# Shaping a minibinder against an archaeal CBS domain protein

We began with a helical minibinder of 94 residues, modelled with its first and third helices against a CBS domain-containing protein from Archaea.

Target sequence: MEIVLEDKKVKDVMTVEVISVNISHPISKVISILSTRDVSGVVVVDNVGDVVGIISAMDIFKLFDGDKKVKLNYYAEDVMTPYTITIMPGADLYEAGRLMLENGIHRLVVTESPLRKRPIGIISSTDIIKEIKNLI

Starting design: NDDDDEGLTEEERRIAVMALQRPVRSLASQVAHRRGRVNPDDEFERELDELEELVEKYENSRDIATLQRLVQLTVQALMKLQKLRIEQVQEEDQ

Computed backbone of the complex, before any changes:
């Protein structure tokens, strides 16, 4: 048995609600978003709206590096995973899965163009697995 | 053989190159910013100096592999700077 993924596009599977913060926003704002919204990550943008990173719960756990006191006087840029791998909405799910595997990551930010990295969606490895399940 | 070109049009290749050059510049700016907020040891200071020289020399390169390597190196430097920043804040009595 084999499945064909070339007709399944990132734009058809991605989560369209992208919640973002500026690089200079306090990490407390990111924590609030992660705790109150149904999102697995917060996109970090620069002053022109281009993606420069992403923050997930695991990024927040980087701050668990001391004597069990967690200081929160950080900006989003201090904690984020810098340089987010991006993908175009017209790419297929095979390409998305390969990109995740090659870079050891579980999420890609979907952007309007390769030059203007304005985020329009997020696609996760879970989104791809759900689509594979539907093709079985 | 004209339509069997293995790669991108010249315009598509130029866009792909620029799509790497912009992140290199952004990441290098972030390195400089974060460098001023921590105290790297002498060895790391030399590594950061070398990185800044490489970025200055190659940020306008049109070679994709070179640009990809610059992205990798600047991200690695940012991660080290981030670790130093976190250690510094955790050690401060406030």
């Amino acid at each position: 048995m084999e499945i064909v993924l070339e007709d399944k596009k990132v734009k058809d599977v991605m989560t369209v609600e992208v919640i973002s913060v500026n690089i200079s926003h306090p990490i407390s704002k990111v924590i609030s978003i992660l705790s109150t919204r149904d999102v697995s990550g917060v996109v970090v943008v620069d002053n022109v709206g281009d993606v420069v990173g992403i923050i997930s719960a695991m990024d927040i756990f980087k701050l668990f590096d001391g004597d069990k006191k967690v200081k929160l006087n950080y900006y989003a840029e201090d904690v984020m995973t810098p340089y987010t791998i991006t993908i175009m909405p017209g790419a297929d799910l095979y390409e998305a899965g390969r990109l995740m595997l090659e870079n050891g990551i579980h999420r890609l930010v979907v952007t309007e163009s390769p030059l203007r990295k304005r985020p329009i969606g997020i696609i996760s490895s879970t989104d791809i697995i759900k689509e594979i399940k539907n093709l079985i | 053989n004209d339509d069997d070109d293995e790669g991108l049009t010249e315009e598509e290749r130029r866009i792909a190159v620029m799509a790497l050059q912009r992140p290199v510049r952004s990441l290098a700016s972030q390195v400089a910013h974060r460098r001023g907020r921590v105290n790297p040891d002498d060895e790391f200071e030399r590594e950061l100096d070398e990185l800044e020289e490489l970025v200055e020399k190659y940020e306008n390169s049109r070679d994709i592999a070179t640009l990809q390597r610059l992205v990798q190196l600047t991200v690695q430097a940012l991660m080290k700077l981030q670790k130093l920043r976190i250690e510094q804040v955790q050690e401060e009595d406030q």

On helix 1, the binder's Ile15 and Ala19 met target Leu115 and Pro114, while its His33, Arg34 and Arg37 faced the acidic target pair Glu77 and Asp78. Both helices touched target Tyr83. Helix 3 then ran across target Pro82 toward target Leu63, Tyr74 and Lys71. All the structures and binding outcomes here were computed, and none was measured.

## 1. R22L/P23D

Our first step made the swaps R22L/P23D, and predicted affinity rose sharply. On helix 1, Arg22 had hydrogen-bonded to the backbone of target Leu115, whereas leucine rested against that residue. Binder Asp23 kept proline's contact with target Tyr83, adding a hydrogen bond to it and a salt bridge to target Lys117. Removing proline may also have steadied the helix, though we cannot divide the credit between the swaps. This became the working design, the base for further swaps.

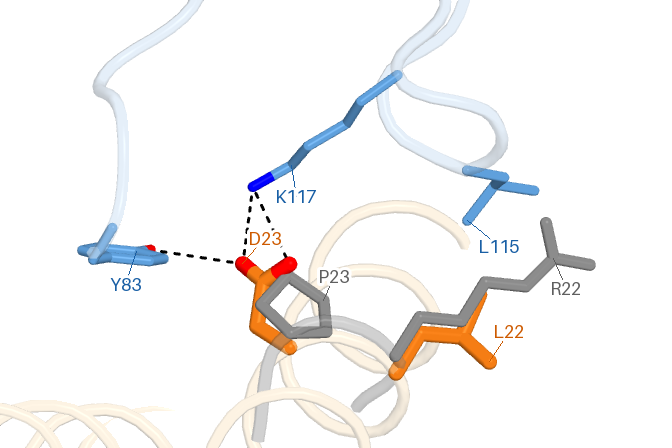
R22L/P23D beside target Tyr83, Leu115 and Lys117, with old side chains gray, new ones orange and target residues blue. Here and below, any dashes link polar atoms that lie close in one sampled model; the discussion ignores those that don't recur across predictions.

## 2. R85Q

R85Q was inferior to the working design by the score. Arg85, on the binder's helix 3, had formed a salt bridge with target Asp78. Glutamine still touched that residue and hydrogen-bonded to it, so the positive charge was probably what mattered. We kept arginine.

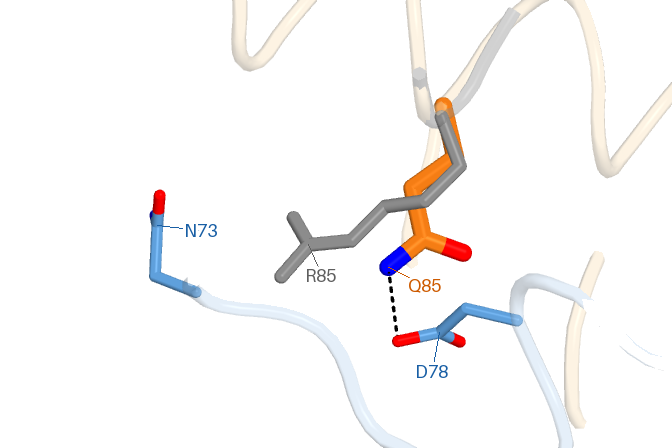
R85Q with target Asn73 and Asp78.

## 3. A19S/Q30L

With A19S/Q30L, predicted affinity fell. On helix 1, Ser19 preserved alanine's contact with target Pro114 and added a hydrogen bond to its backbone. Binder Gln30 had only grazed target Val52 and Met80, while leucine settled against Met80. These apparent gains did not explain the decline, and neither swap was kept.

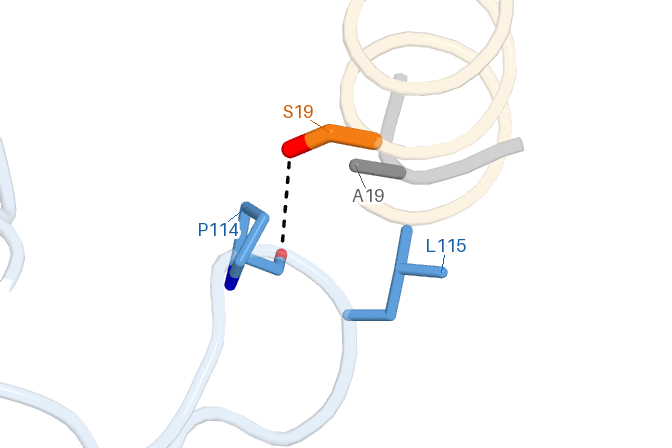
A19S near target Pro114 and Leu115.

## 4. A19S/H33R

Pairing the swaps A19S/H33R left predicted affinity about level. Binder Ser19 again bonded to the backbone of target Pro114, and farther along helix 1, Arg33 replaced histidine's hydrogen bond to target Glu77 with a salt bridge. Serine looked tolerable, which turned suspicion for the previous step toward Q30L. The working design stood.

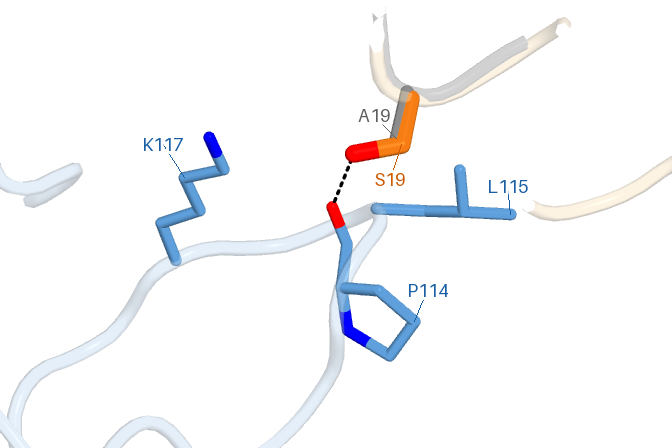
A19S alongside target Pro114, Leu115 and Lys117.

## 5. H33R

Alone, H33R was equivalent to the working design by the score, and was not adopted. The salt bridge to target Glu77 formed again, but binder Ile86 lost a backbone hydrogen bond with target Tyr74. Perhaps these offset each other, or an ion pair competing with water offered little over histidine's hydrogen bond.

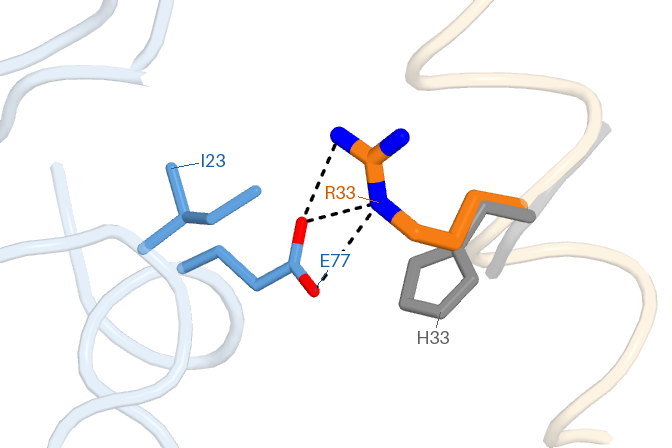
H33R with target Ile23 and Glu77.

## 6. I15F/M79D

The I15F/M79D variant was expected to be a weaker binder, and we left it behind. On helix 1, Phe15 lay against target Leu115 as isoleucine had. On helix 3, Met79 had covered target Pro82, which aspartate scarcely reached. A short, charged side chain suits a nonpolar ring poorly, making M79D the likelier cause, although it was not tested alone.

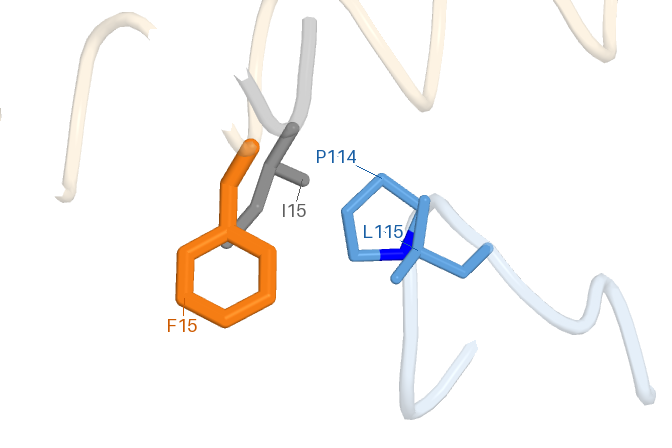
I15F beside target Pro114 and Leu115.

## 7. L27Q

Predicted affinity fell steeply with L27Q. Glutamine still touched target Tyr83, as leucine had, but its neighbours on helix 1 suffered: Asp23 lost its hold on that tyrosine, and Leu22 parted from target Leu115. A nonpolar side chain against the aromatic ring apparently seated this whole stretch of the binder, and leucine stayed.

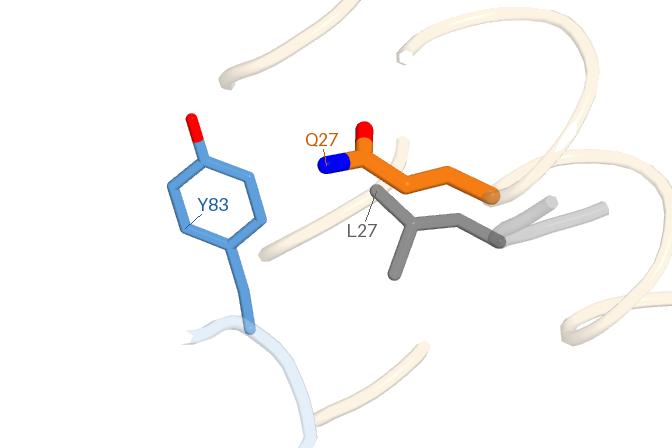
L27Q next to target Tyr83.

## 8. H33Y/Q82Y

By the score, H33Y/Q82Y was far inferior. Gln82, on helix 3, had hydrogen-bonded to target Lys62 and to the backbone of target Asp78 and Met80. Tyrosine merely brushed Asp78, plausibly because a bulky ring cannot mimic an amide's donor and acceptor geometry. Binder Tyr33 also gave up the hydrogen bond to target Glu77, so either swap could have contributed. Both were dropped.

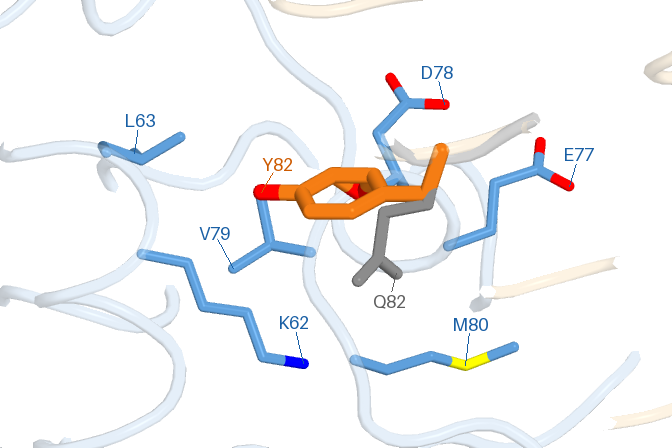
Q82Y among target Lys62, Leu63, Glu77, Asp78, Val79 and Met80.

## 9. L22M/I86N

L22M/I86N gave a design expected to bind more weakly. Binder Met22 maintained leucine's contact with target Leu115. On helix 3, Ile86 had leaned on target Leu63 and Tyr74, while asparagine touched and hydrogen-bonded to the tyrosine but let go of Leu63. Losing that hydrophobic contact is a reasonable explanation, though the paired swaps leave it unproven. We carried neither forward.

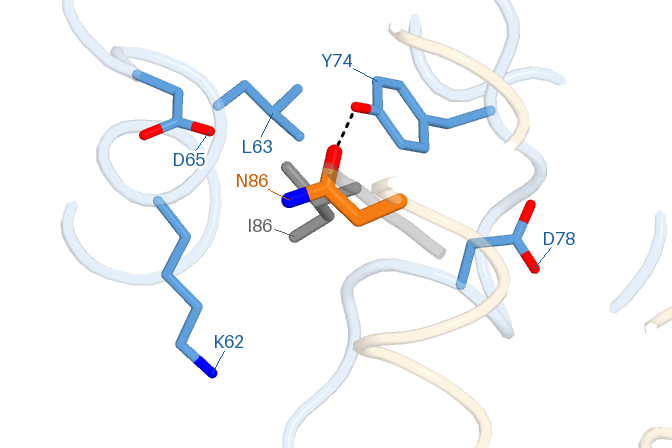
I86N with target Lys62, Leu63, Asp65, Tyr74 and Asp78.

## 10. D3E

After D3E, predicted affinity hardly moved. Binder position 3 lay in a loop near the chain's start, where neither acidic side chain made lasting contact with the target. A salt bridge appeared elsewhere, between binder Asp93 and target Lys71, without evident benefit. The working design was unchanged.

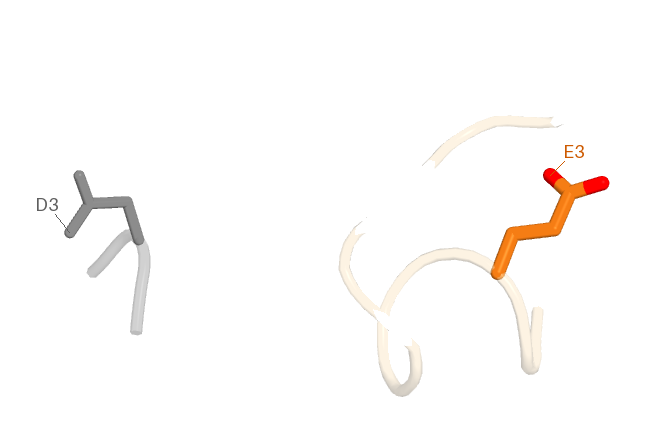
D3E, with the old binder laid onto the new pose and no target residue near enough to draw.

## 11. D3P/H33R

The D3P/H33R variant was expected to bind about as well as the working design, which we retained. Binder Pro3 stayed clear of the target, like the aspartate before it. Binder Arg33 paired with target Glu77 and now reached target Ile23, yet again showed no advantage over histidine.

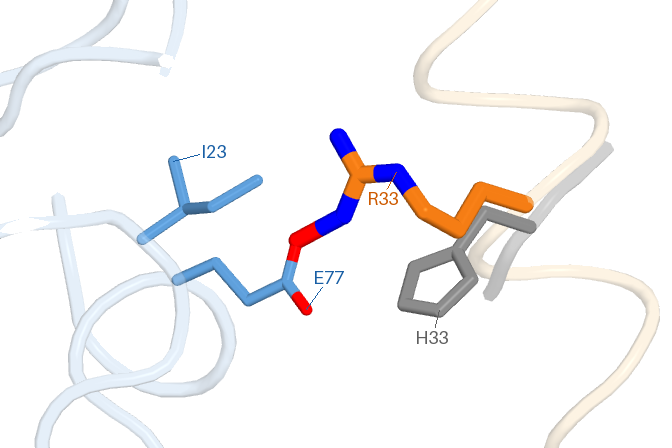
H33R, from D3P/H33R, beside target Ile23 and Glu77.

## 12. R34V

R34V was superior by the score. On helix 1, Arg34 had lain against target Glu77 and bonded to its backbone, whereas valine hardly reached it. Binder Gln82 picked up a hydrogen bond to that backbone while losing those to target Lys62 and Asp78. The contacts did not clearly explain the gain; perhaps removing a long, charged side chain eased crowding near binder Arg37. R34V joined R22L/P23D in the working design.

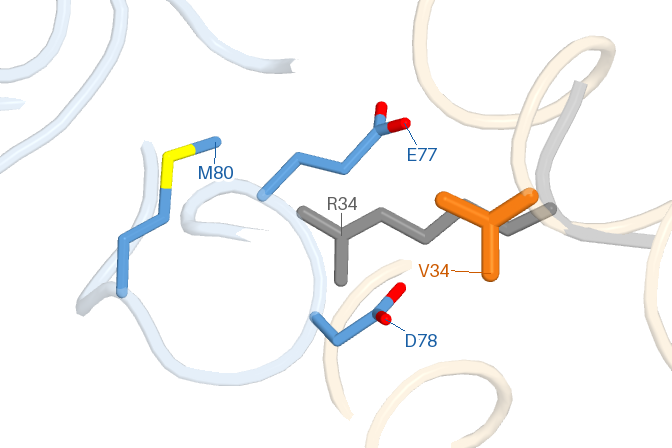
R34V near target Glu77, Asp78 and Met80.

## 13. H33R/L81A

Against this new working design, H33R/L81A brought a large fall in predicted affinity, and was discarded. Binder Arg33 again met target Glu77 and Ile23. At position 81 on helix 3, neither leucine nor alanine steadily touched the target, so the leucine may have supported the binder's own fold. H33R had been neutral before, but it was not tested alone alongside Val34.

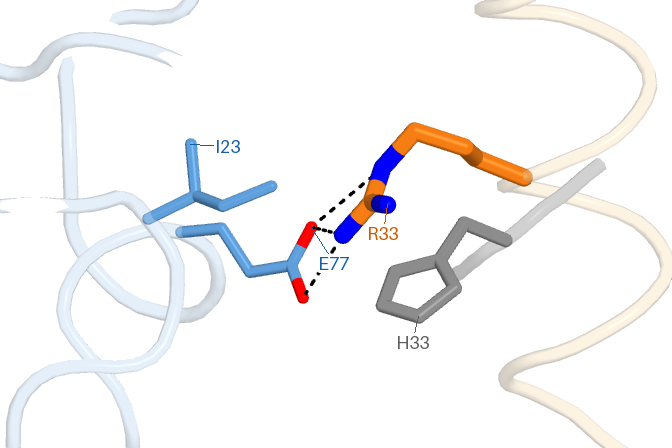
H33R, from H33R/L81A, with target Ile23 and Glu77.

## 14. Q30L

On its own, Q30L was expected to make a much weaker binder. In the working design, binder Gln30 rested against target Val52; with leucine, the complex could not be modelled reliably, leaving no new contacts to interpret. Together with step 3, this suggested that leucine's branched, nonpolar side chain suited the site less well. Glutamine remained.

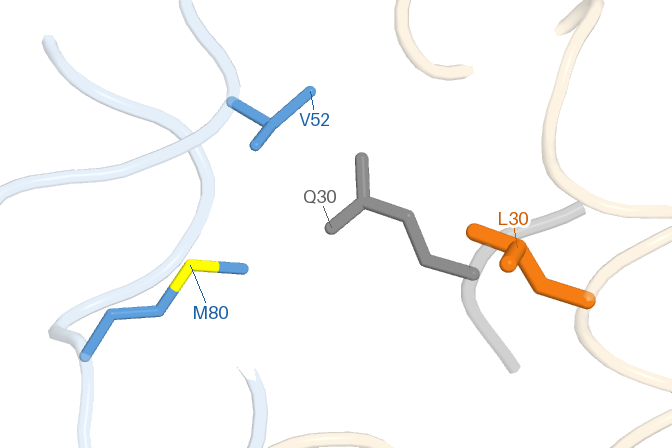
Q30L near target Val52 and Met80, with the variant laid onto the earlier design's pose.

## 15. Q30L/V71I

Q30L/V71I was far inferior by the score, and we set it aside. Val71, on helix 3, had touched target Tyr83, and binder Gln30 had touched target Val52, but the variant's placement was uncertain. Since Q30L alone had done similar harm, we learned only that isoleucine did not rescue it.

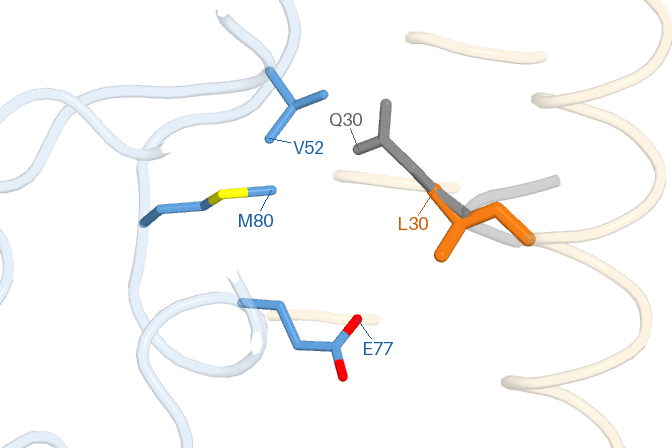
Q30L by target Val52, Glu77 and Met80, with the variant overlaid on the earlier design's pose.

## 16. A19L/S26A

With A19L/S26A, predicted affinity fell a long way. On helix 1, Ala19 had sat against target Pro114, and Ser26 had skimmed target Val52. No trustworthy arrangement emerged for the variant. Leucine may have been too large where alanine and serine both fitted, though S26A could share the blame. Neither swap was kept.

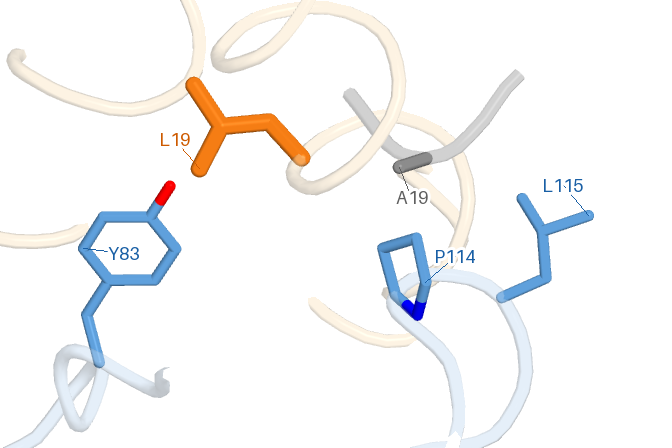
A19L near target Tyr83, Pro114 and Leu115, with the variant placed on the earlier design's pose.

## What this target wants from a binder

The best design carried R22L/P23D/R34V. Its interface was confidently modelled, and it was expected to be a far stronger binder than the start.

Final design: NDDDDEGLTEEERRIAVMALQLDVRSLASQVAHVRGRVNPDDEFERELDELEELVEKYENSRDIATLQRLVQLTVQALMKLQKLRIEQVQEEDQ

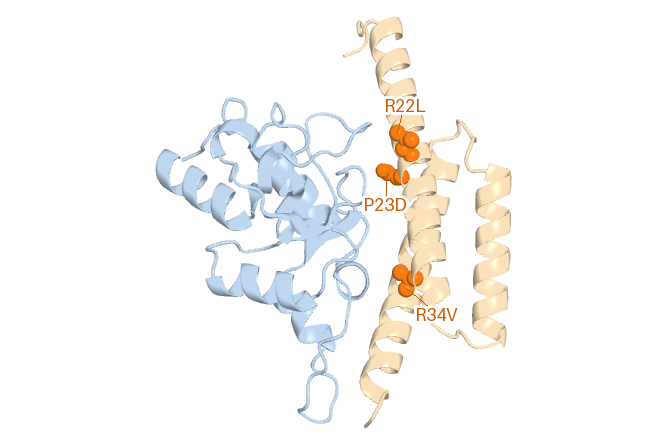
The whole final complex, with the target pale blue, the binder pale orange and the side chains changed by R22L/P23D/R34V as orange spheres.

On helix 1, the predictions favored nonpolar Ile15 and Leu22 against target Leu115, and probably a small residue at binder position 19 against target Pro114. Around target Tyr83, they favored the binder's hydrophobic Leu27, accompanied by Val71 and Val75, with its Asp23 supplying a hydrogen bond and pairing with target Lys117.

On helix 3, they favored nonpolar Met79 over target Pro82, the amide of Gln82 toward the target backbone, positive Arg85 opposite target Asp78, and hydrophobic Ile86 against target Leu63 and Tyr74. Of these, only Arg85 was probed by a single swap.

Positive charge was not rewarded everywhere: near target Glu77, histidine matched arginine at binder position 33, and valine outdid it at 34. The predictions argued against leucine at binder position 30 and against making hydrophobic contacts polar, most clearly at 27. More tentatively, they warned against adding bulk at binder positions 19 or 82, and against trimming the binder's Leu81 simply because it did not touch the target.